Fitting a nanobody to the helical surface of a Thalassomonas Hpt domain-containing protein

A helical surface that mixes charged side chains with leucines poses a double problem: a binder must cover the nonpolar patches while supplying partners for the charges it shields from water. Here that surface belonged to an Hpt domain-containing protein from Thalassomonas, possibly represented by just one domain, and the binder was a 117-residue nanobody. All structures and outcomes below were computed, and none rests on measurement.

Target sequence: MLDLYMQQSRLYLDEISAAVTEDSQDKWQDRCHKMKGAAGSIGLKQLHAKLVVAEKFTEGQNQKRQLLTEILALNDSAVAAFKSWLEQL

Starting nanobody sequence: QVQLQESGGGLVQAGGSLRLSCKASGITVSSNVMTWYRQAPGKERELVALILRSGIINTVDSVKGRFTISRDNVQNTVYLEMNNLKPEDTAVYYCNALDGYTGKEYWGQGTQVTVSS

Co-folded model of the target and the binder:
Amino acid sequence: MLDLYMQQSRLYLDEISAAVTEDSQDKWQDRCHKMKGAAGSIGLKQLHAKLVVAEKFTEGQNQKRQLLTEILALNDSAVAAFKSWLEQL
Amino acid sequence: QVQLQESGGGLVQAGGSLRLSCKASGITVSSNVMTWYRQAPGKERELVALILRSGIINTVDSVKGRFTISRDNVQNTVYLEMNNLKPEDTAVYYCNALDGYTGKEYWGQGTQVTVSS
Repeated sequence: MLDLYMQQSRLYLDEISAAVTEDSQDKWQDRCHKMKGAAGSIGLKQLHAKLVVAEKFTEGQNQKRQLLTEILALNDSAVAAFKSWLEQL
Repeated sequence: QVQLQESGGGLVQAGGSLRLSCKASGITVSSNVMTWYRQAPGKERELVALILRSGIINTVDSVKGRFTISRDNVQNTVYLEMNNLKPEDTAVYYCNALDGYTGKEYWGQGTQVTVSS
């Protein structure tokens, strides 16, 4: 459950980073879309909402790099909250 | 035969510093997503910091400003520099490699970090 998300999200984040380096809008959109799906599937609502916005983002490499940094931080917070929720069950 | 070998753990006073190393063989650190995890007694393993193949790093909020991940592609080694250590940082620290193409994951055996108050 969470272990699979942790593996999938790192793969997608890595590919999003590659899309920034390659300056590829198509790859950026595709990989953000995939990570959005993964986040949504386990109920990470705030991260999902952030990725909805990120998927449609068309600014340049520097802005995308900053947005990726924000996504990384939000993913950390989302996973921490999810783990805390699991401990209460 | 992939191996990740952590070192540099130990006992340190609160406020002190340690530098963990993860020497890799059988893979290249620059071709993997490299991650430090830690596991405290009775808790689930948690991600601490990662470095993507691009070189972009991320460090979780609880250790941001205190811990720094880096890699040395020549030595094929990943580091975790830990400063201003607190008792809550006490854990076994694990190095992890994730192959970005295959999704295959590799784990080290871990190194103990103990921070005394």

Numbering runs sequentially along each chain and follows no antibody scheme. In the starting model, the nanobody's T35, L50, N96, L98 and E105 surrounded target R10, while its V33, L52 and R53 met target D14. Each new design was compared with the working design, the best one up to that point. Replacements always refer to the nanobody.

1. It seemed from the prediction that G100M, placed in the working design, was strongly unfavorable to binding. This CDR3 glycine had only grazed target L11, D14 and E15, and with methionine no reliable binding arrangement emerged. The loop may have needed glycine's flexibility or small size.

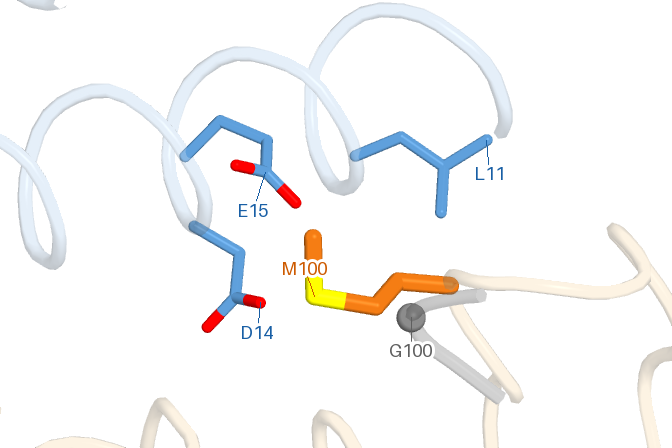
G100M, overlaid on the earlier pose near target L11, D14 and E15, with the old side chain gray, the new one orange and target residues blue. These views use one predicted model apiece and draw its polar contacts as dashes; the description keeps to bonds found in a majority of the models.

2. In simulations of the complex, the I57F+N96G variant bound far less favorably than the working design. I57 in CDR2 had scarcely reached target L72, whereas N96 in CDR3 had hydrogen-bonded to target R10. The variant could not be placed with confidence. Losing the amide was a plausible cause, but the added ring could also have contributed.

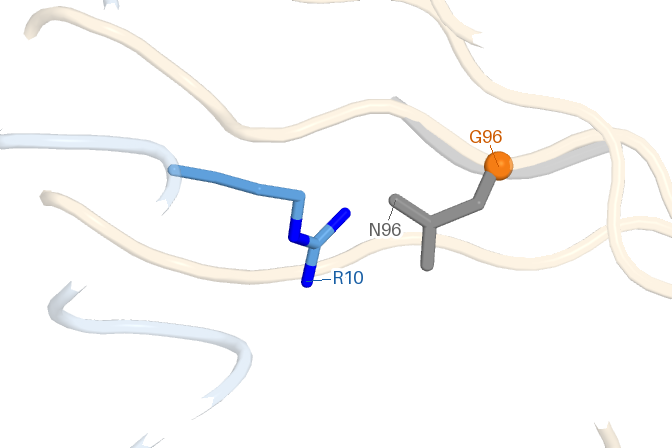
N96G, overlaid on the earlier pose beside target R10.

3. For the R53Q variant, binding was expected to be much weaker than the working design's. R53 in CDR2 had lain against target D14, hydrogen-bonded to it through the backbone, and formed salt bridges with both D14 and E15. Glutamine gave no dependable complex, probably because a shorter, neutral side chain could not satisfy this acidic pair.

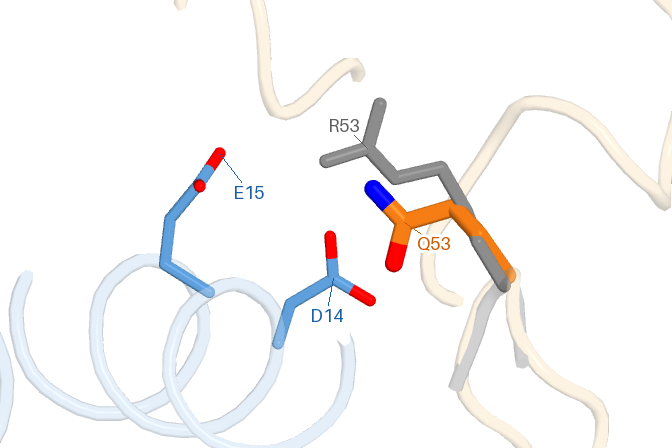
R53Q, overlaid on the earlier pose beside target D14 and E15.

4. Introducing L50A+D99F was predicted to lower binding sharply. L50 in CDR2 had rested against target R10, and D99 in CDR3 had brushed target L11. The variant's position on the target was uncertain. Alanine offers an arginine little surface to lie on, although its effect could not be separated from that of the phenylalanine.

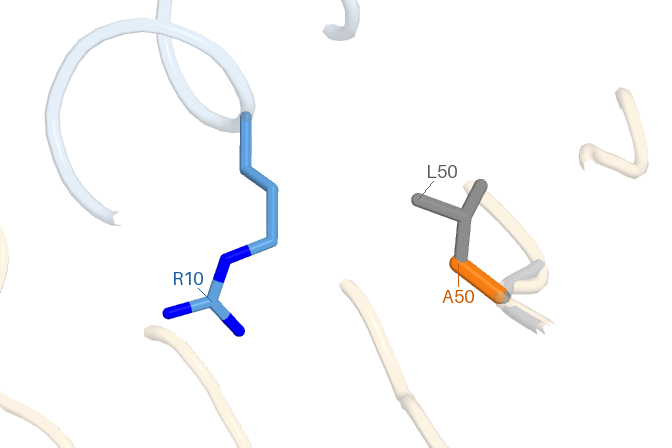
L50A, overlaid on the earlier pose beside target R10.

5. N58H appeared in the model to favor binding, and it entered the working design. The CDR2 asparagine had touched target L72 and hydrogen-bonded to target D76. Histidine kept both interactions and also packed against D76, suggesting that a polar ring suited this boundary between nonpolar and acidic surface. Elsewhere, nanobody E105 gained a hydrogen bond to target Q7, L47 and V60 lost their packing on target M6 and D76, respectively, and E44 approached the like-charged target E87.

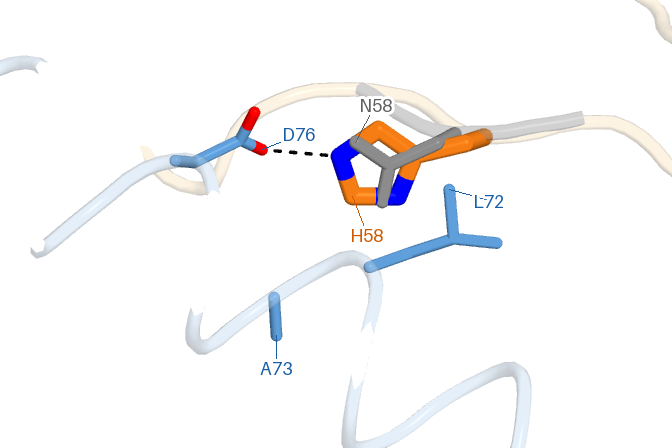
N58H with target L72, A73 and D76.

6. The simulated L52F+H58R variant bound far less favorably than the working design. L52 in CDR2 had packed against target D14, and H58 against target L72 and D76. No trustworthy arrangement was found for the variant. Arginine might seem a natural partner for D76, but either its length or the bulk at position 52 could have spoiled the fit.

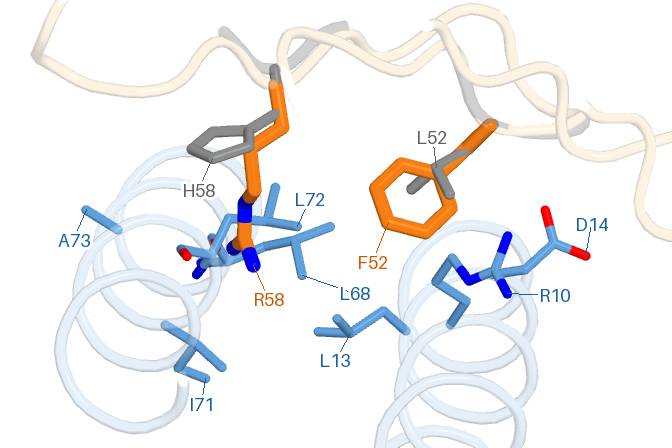
L52F+H58R, overlaid on the earlier pose among target residues including R10, D14 and L72.

7. With T35D, the expected binding was much weaker than the working design's. This CDR1 threonine by now made only glancing contact with target R10, and aspartate formed a salt bridge there. However, nanobody L50 lost its packing on R10, and E105 its hydrogen bond to target Q7. The new ion pair apparently did not repay the disturbance and the cost of removing water from a carboxylate.

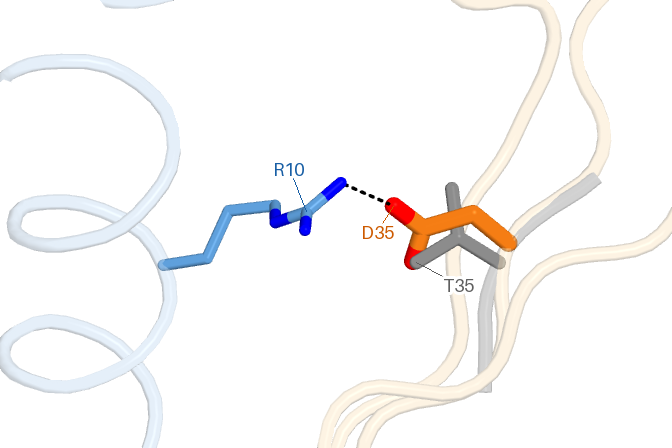
T35D with target R10.

8. Introducing V33I was predicted to raise binding, and the replacement was kept. Valine in CDR1 had packed against target D14 alone, while isoleucine also reached R10 and L11. Nanobody I56 additionally settled against target S17. The extra methylene group probably filled spare room while preserving valine's branched shape.

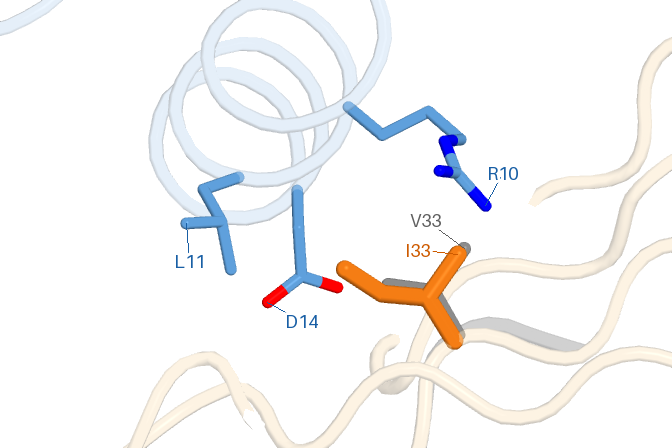
V33I with target R10, L11 and D14.

9. L52Y+G100F seemed, by calculation, strongly unfavorable to binding. Aromatic rings replaced the leucine against target D14 and the glycine at the edge of target L11, and no convincing complex resulted. Crowding was plausible at either position, especially as methionine alone had fared poorly at 100.

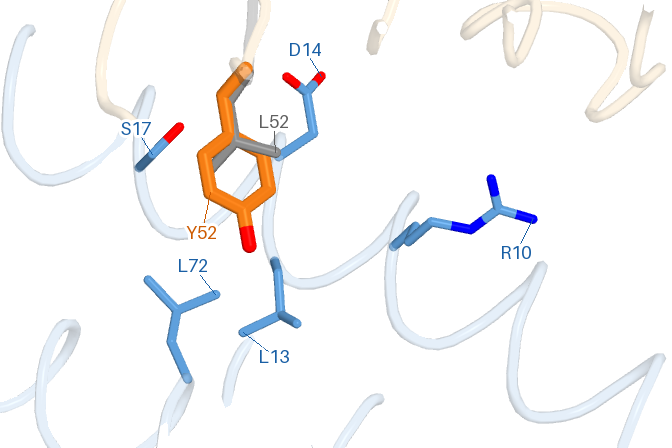
L52Y, overlaid on the earlier pose among target R10, L13, D14, S17 and L72.

10. In simulations, the Y101S variant bound about as favorably as the working design. Neither side chain at this CDR3 position made lasting contact with the target, which probably explained the indifference. The working design retained tyrosine.

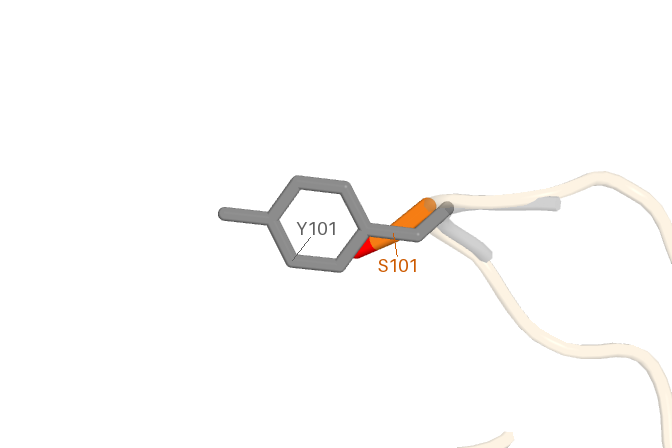
Y101S, with no target residue near enough to be drawn.

11. For the L52G variant, binding was expected to be far weaker than the working design's. Glycine hardly touched target D14, where leucine had packed. The nanobody shifted, and both I33 and L50 lost their packing on target R10. Leucine thus seemed to brace its neighbors as well as supply a contact of its own.

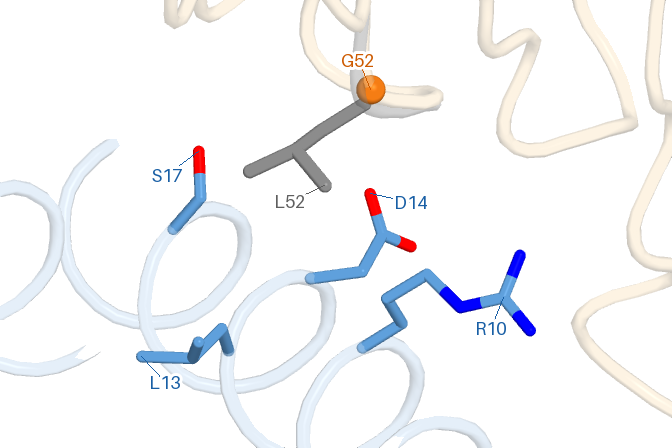
L52G with target R10, L13, D14 and S17.

12. Introducing I56F+G103K was predicted to raise binding, and both replacements were carried forward. In CDR2, position 56 exchanged contact with target S17 for packing against L68, T69 and L72, a largely nonpolar patch suited to a phenyl ring. In CDR3, glycine's backbone hydrogen bond to target Q7 gave way to lysine packing against target L11, presumably through its hydrocarbon stem. Neither replacement was tested alone, so the gain belonged to the pair.

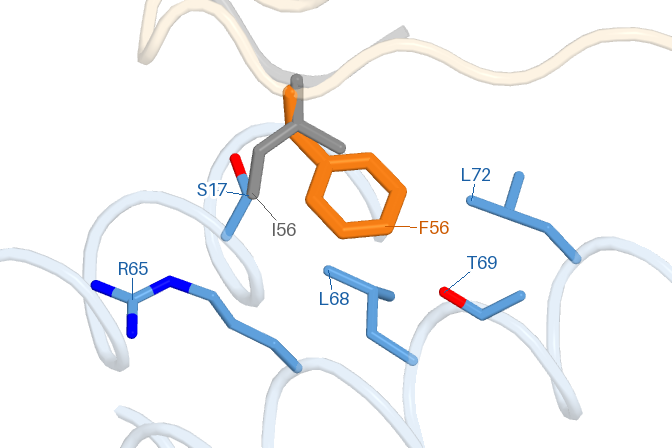
I56F with target S17, R65, L68, T69 and L72.

13. L52K, placed in the working design, appeared strongly unfavorable to computed binding. Although leucine had lain against the acidic target D14, lysine yielded no reliable complex. Together with the glycine result and the paired aromatic replacements, this suggested that the position needed a moderately sized nonpolar side chain more than an opposite charge.

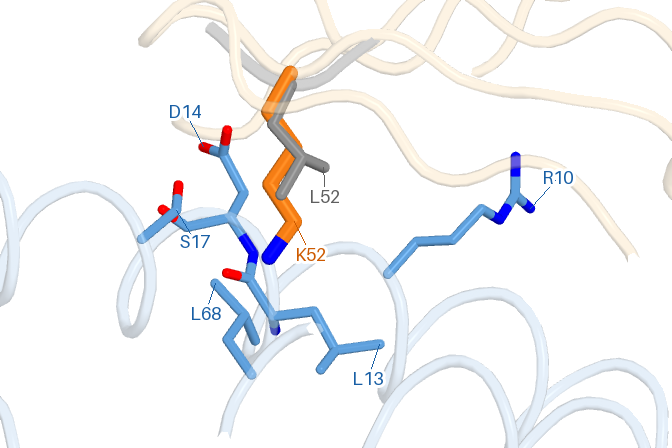
L52K, overlaid on the earlier pose among target R10, L13, D14, S17 and L68.

14. The modelled L98A variant bound less favorably than the working design. L98 in CDR3 had spanned target Q7, R10 and L11, whereas alanine only skimmed R10. Nanobody E105 also lost its hydrogen bond to Q7. The shorter side chain probably left this stretch of helix poorly covered.

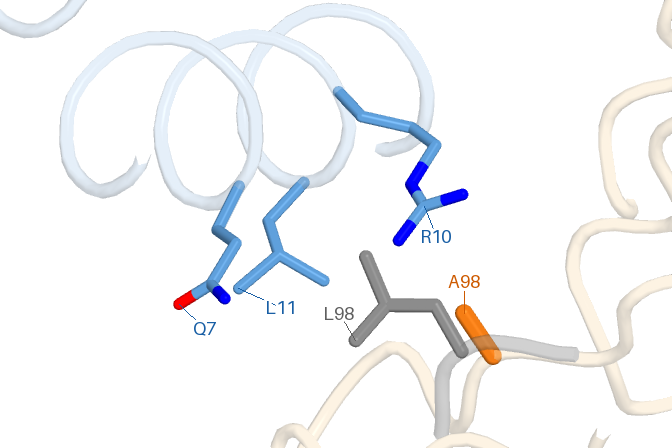
L98A with target Q7, R10 and L11.

15. For R53G, the expected binding was far weaker than the working design's. The salt bridges to target D14 and E15 disappeared, and glycine held no persistent contact. The nanobody moved on the target, and its E105 lost the hydrogen bond to target Q7. As with glutamine, the result pointed to arginine as an anchor on the acidic pair.

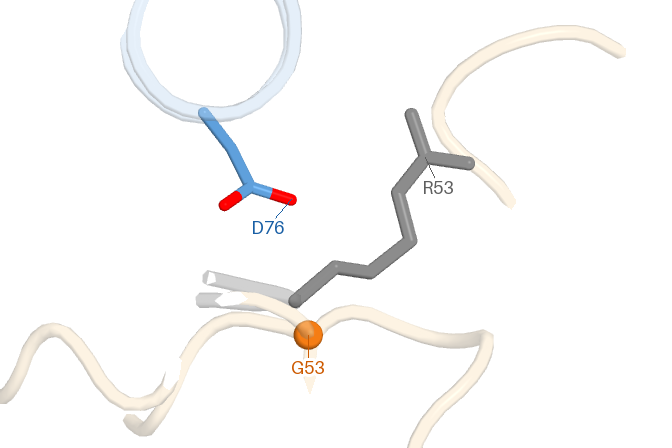
R53G, with the earlier nanobody overlaid on the new pose and target D76 drawn.

16. Introducing L98P+E105A was predicted to lower binding greatly. Proline kept contact with target R10 but not with Q7 or L11. Alanine gave up the CDR3 glutamate's salt bridge to R10 and hydrogen bond to Q7, and nanobody K103 came away from L11. Both packing and polar contacts were lost, so neither replacement could be singled out.

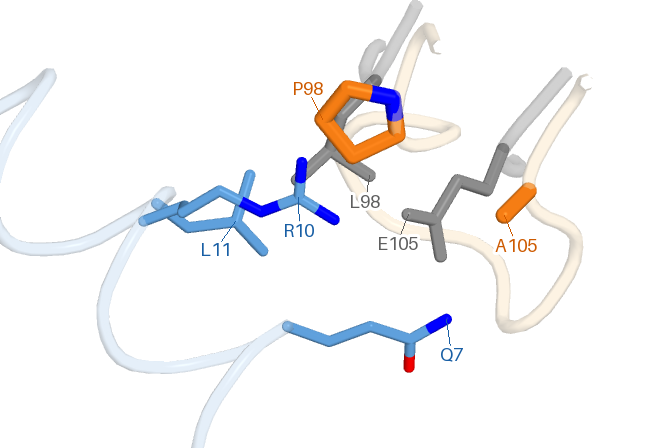
L98P+E105A with target Q7, R10 and L11.

17. The calculations suggested that K103F+E105L was strongly unfavorable to binding. Phenylalanine preserved the packing on target L11 and restored a backbone hydrogen bond to Q7, while nanobody T35 regained a hydrogen bond to target R10. Leucine at 105, however, made only marginal contact with Q7 and R10. Loss of glutamate's salt bridge and hydrogen bond was a likely cause, though E105 was never replaced alone.

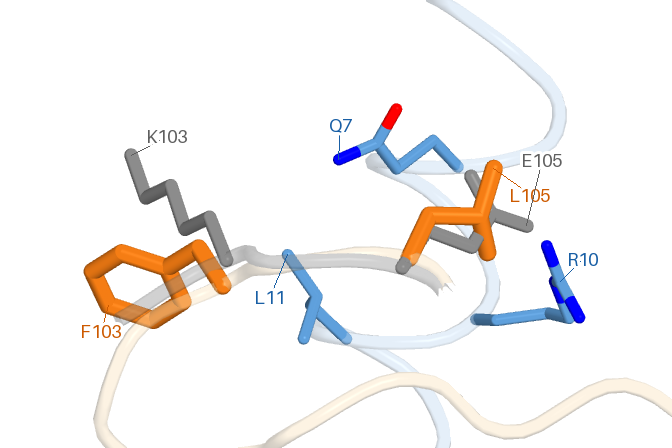
K103F+E105L with target Q7, R10 and L11.

The best design overall was the twelfth, which carried V33I+I56F+N58H+G103K. Its interface was modelled with confidence, and its predicted binding was far better than that of the starting nanobody.

Final nanobody sequence: QVQLQESGGGLVQAGGSLRLSCKASGITVSSNIMTWYRQAPGKERELVALILRSGFIHTVDSVKGRFTISRDNVQNTVYLEMNNLKPEDTAVYYCNALDGYTKKEYWGQGTQVTVSS

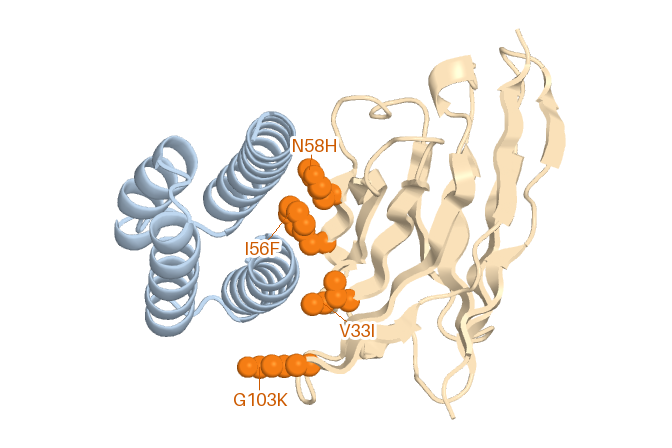
The final complex, with the target pale blue, the nanobody pale orange and the side chains that differ from the start as orange spheres.

The predictions favored a binder that gripped two charged sites and packed closely around them. Target D14 and E15 called for arginine at nanobody position 53, supported by leucine at 52. Target R10 was best served by nonpolar packing from I33, L50 and L98, hydrogen bonds from Y37 and N96, and a salt bridge from E105, although positions 37, 50, 96 and 105 were not tested in isolation. Toward target L68, T69, L72 and D76, the preferred design placed phenylalanine at 56 and histidine at 58. The phenylalanine was favored jointly with lysine at 103, which lay against target L11.

The predictions argued against removing the charge at 53, shortening the leucine at 52 or 98, and enlarging the glycine at 100. They also disfavored aspartate at 35 and lysine at 52, even though each lay beside an opposite charge on the target. Position 101, away from the interface, tolerated a much smaller side chain.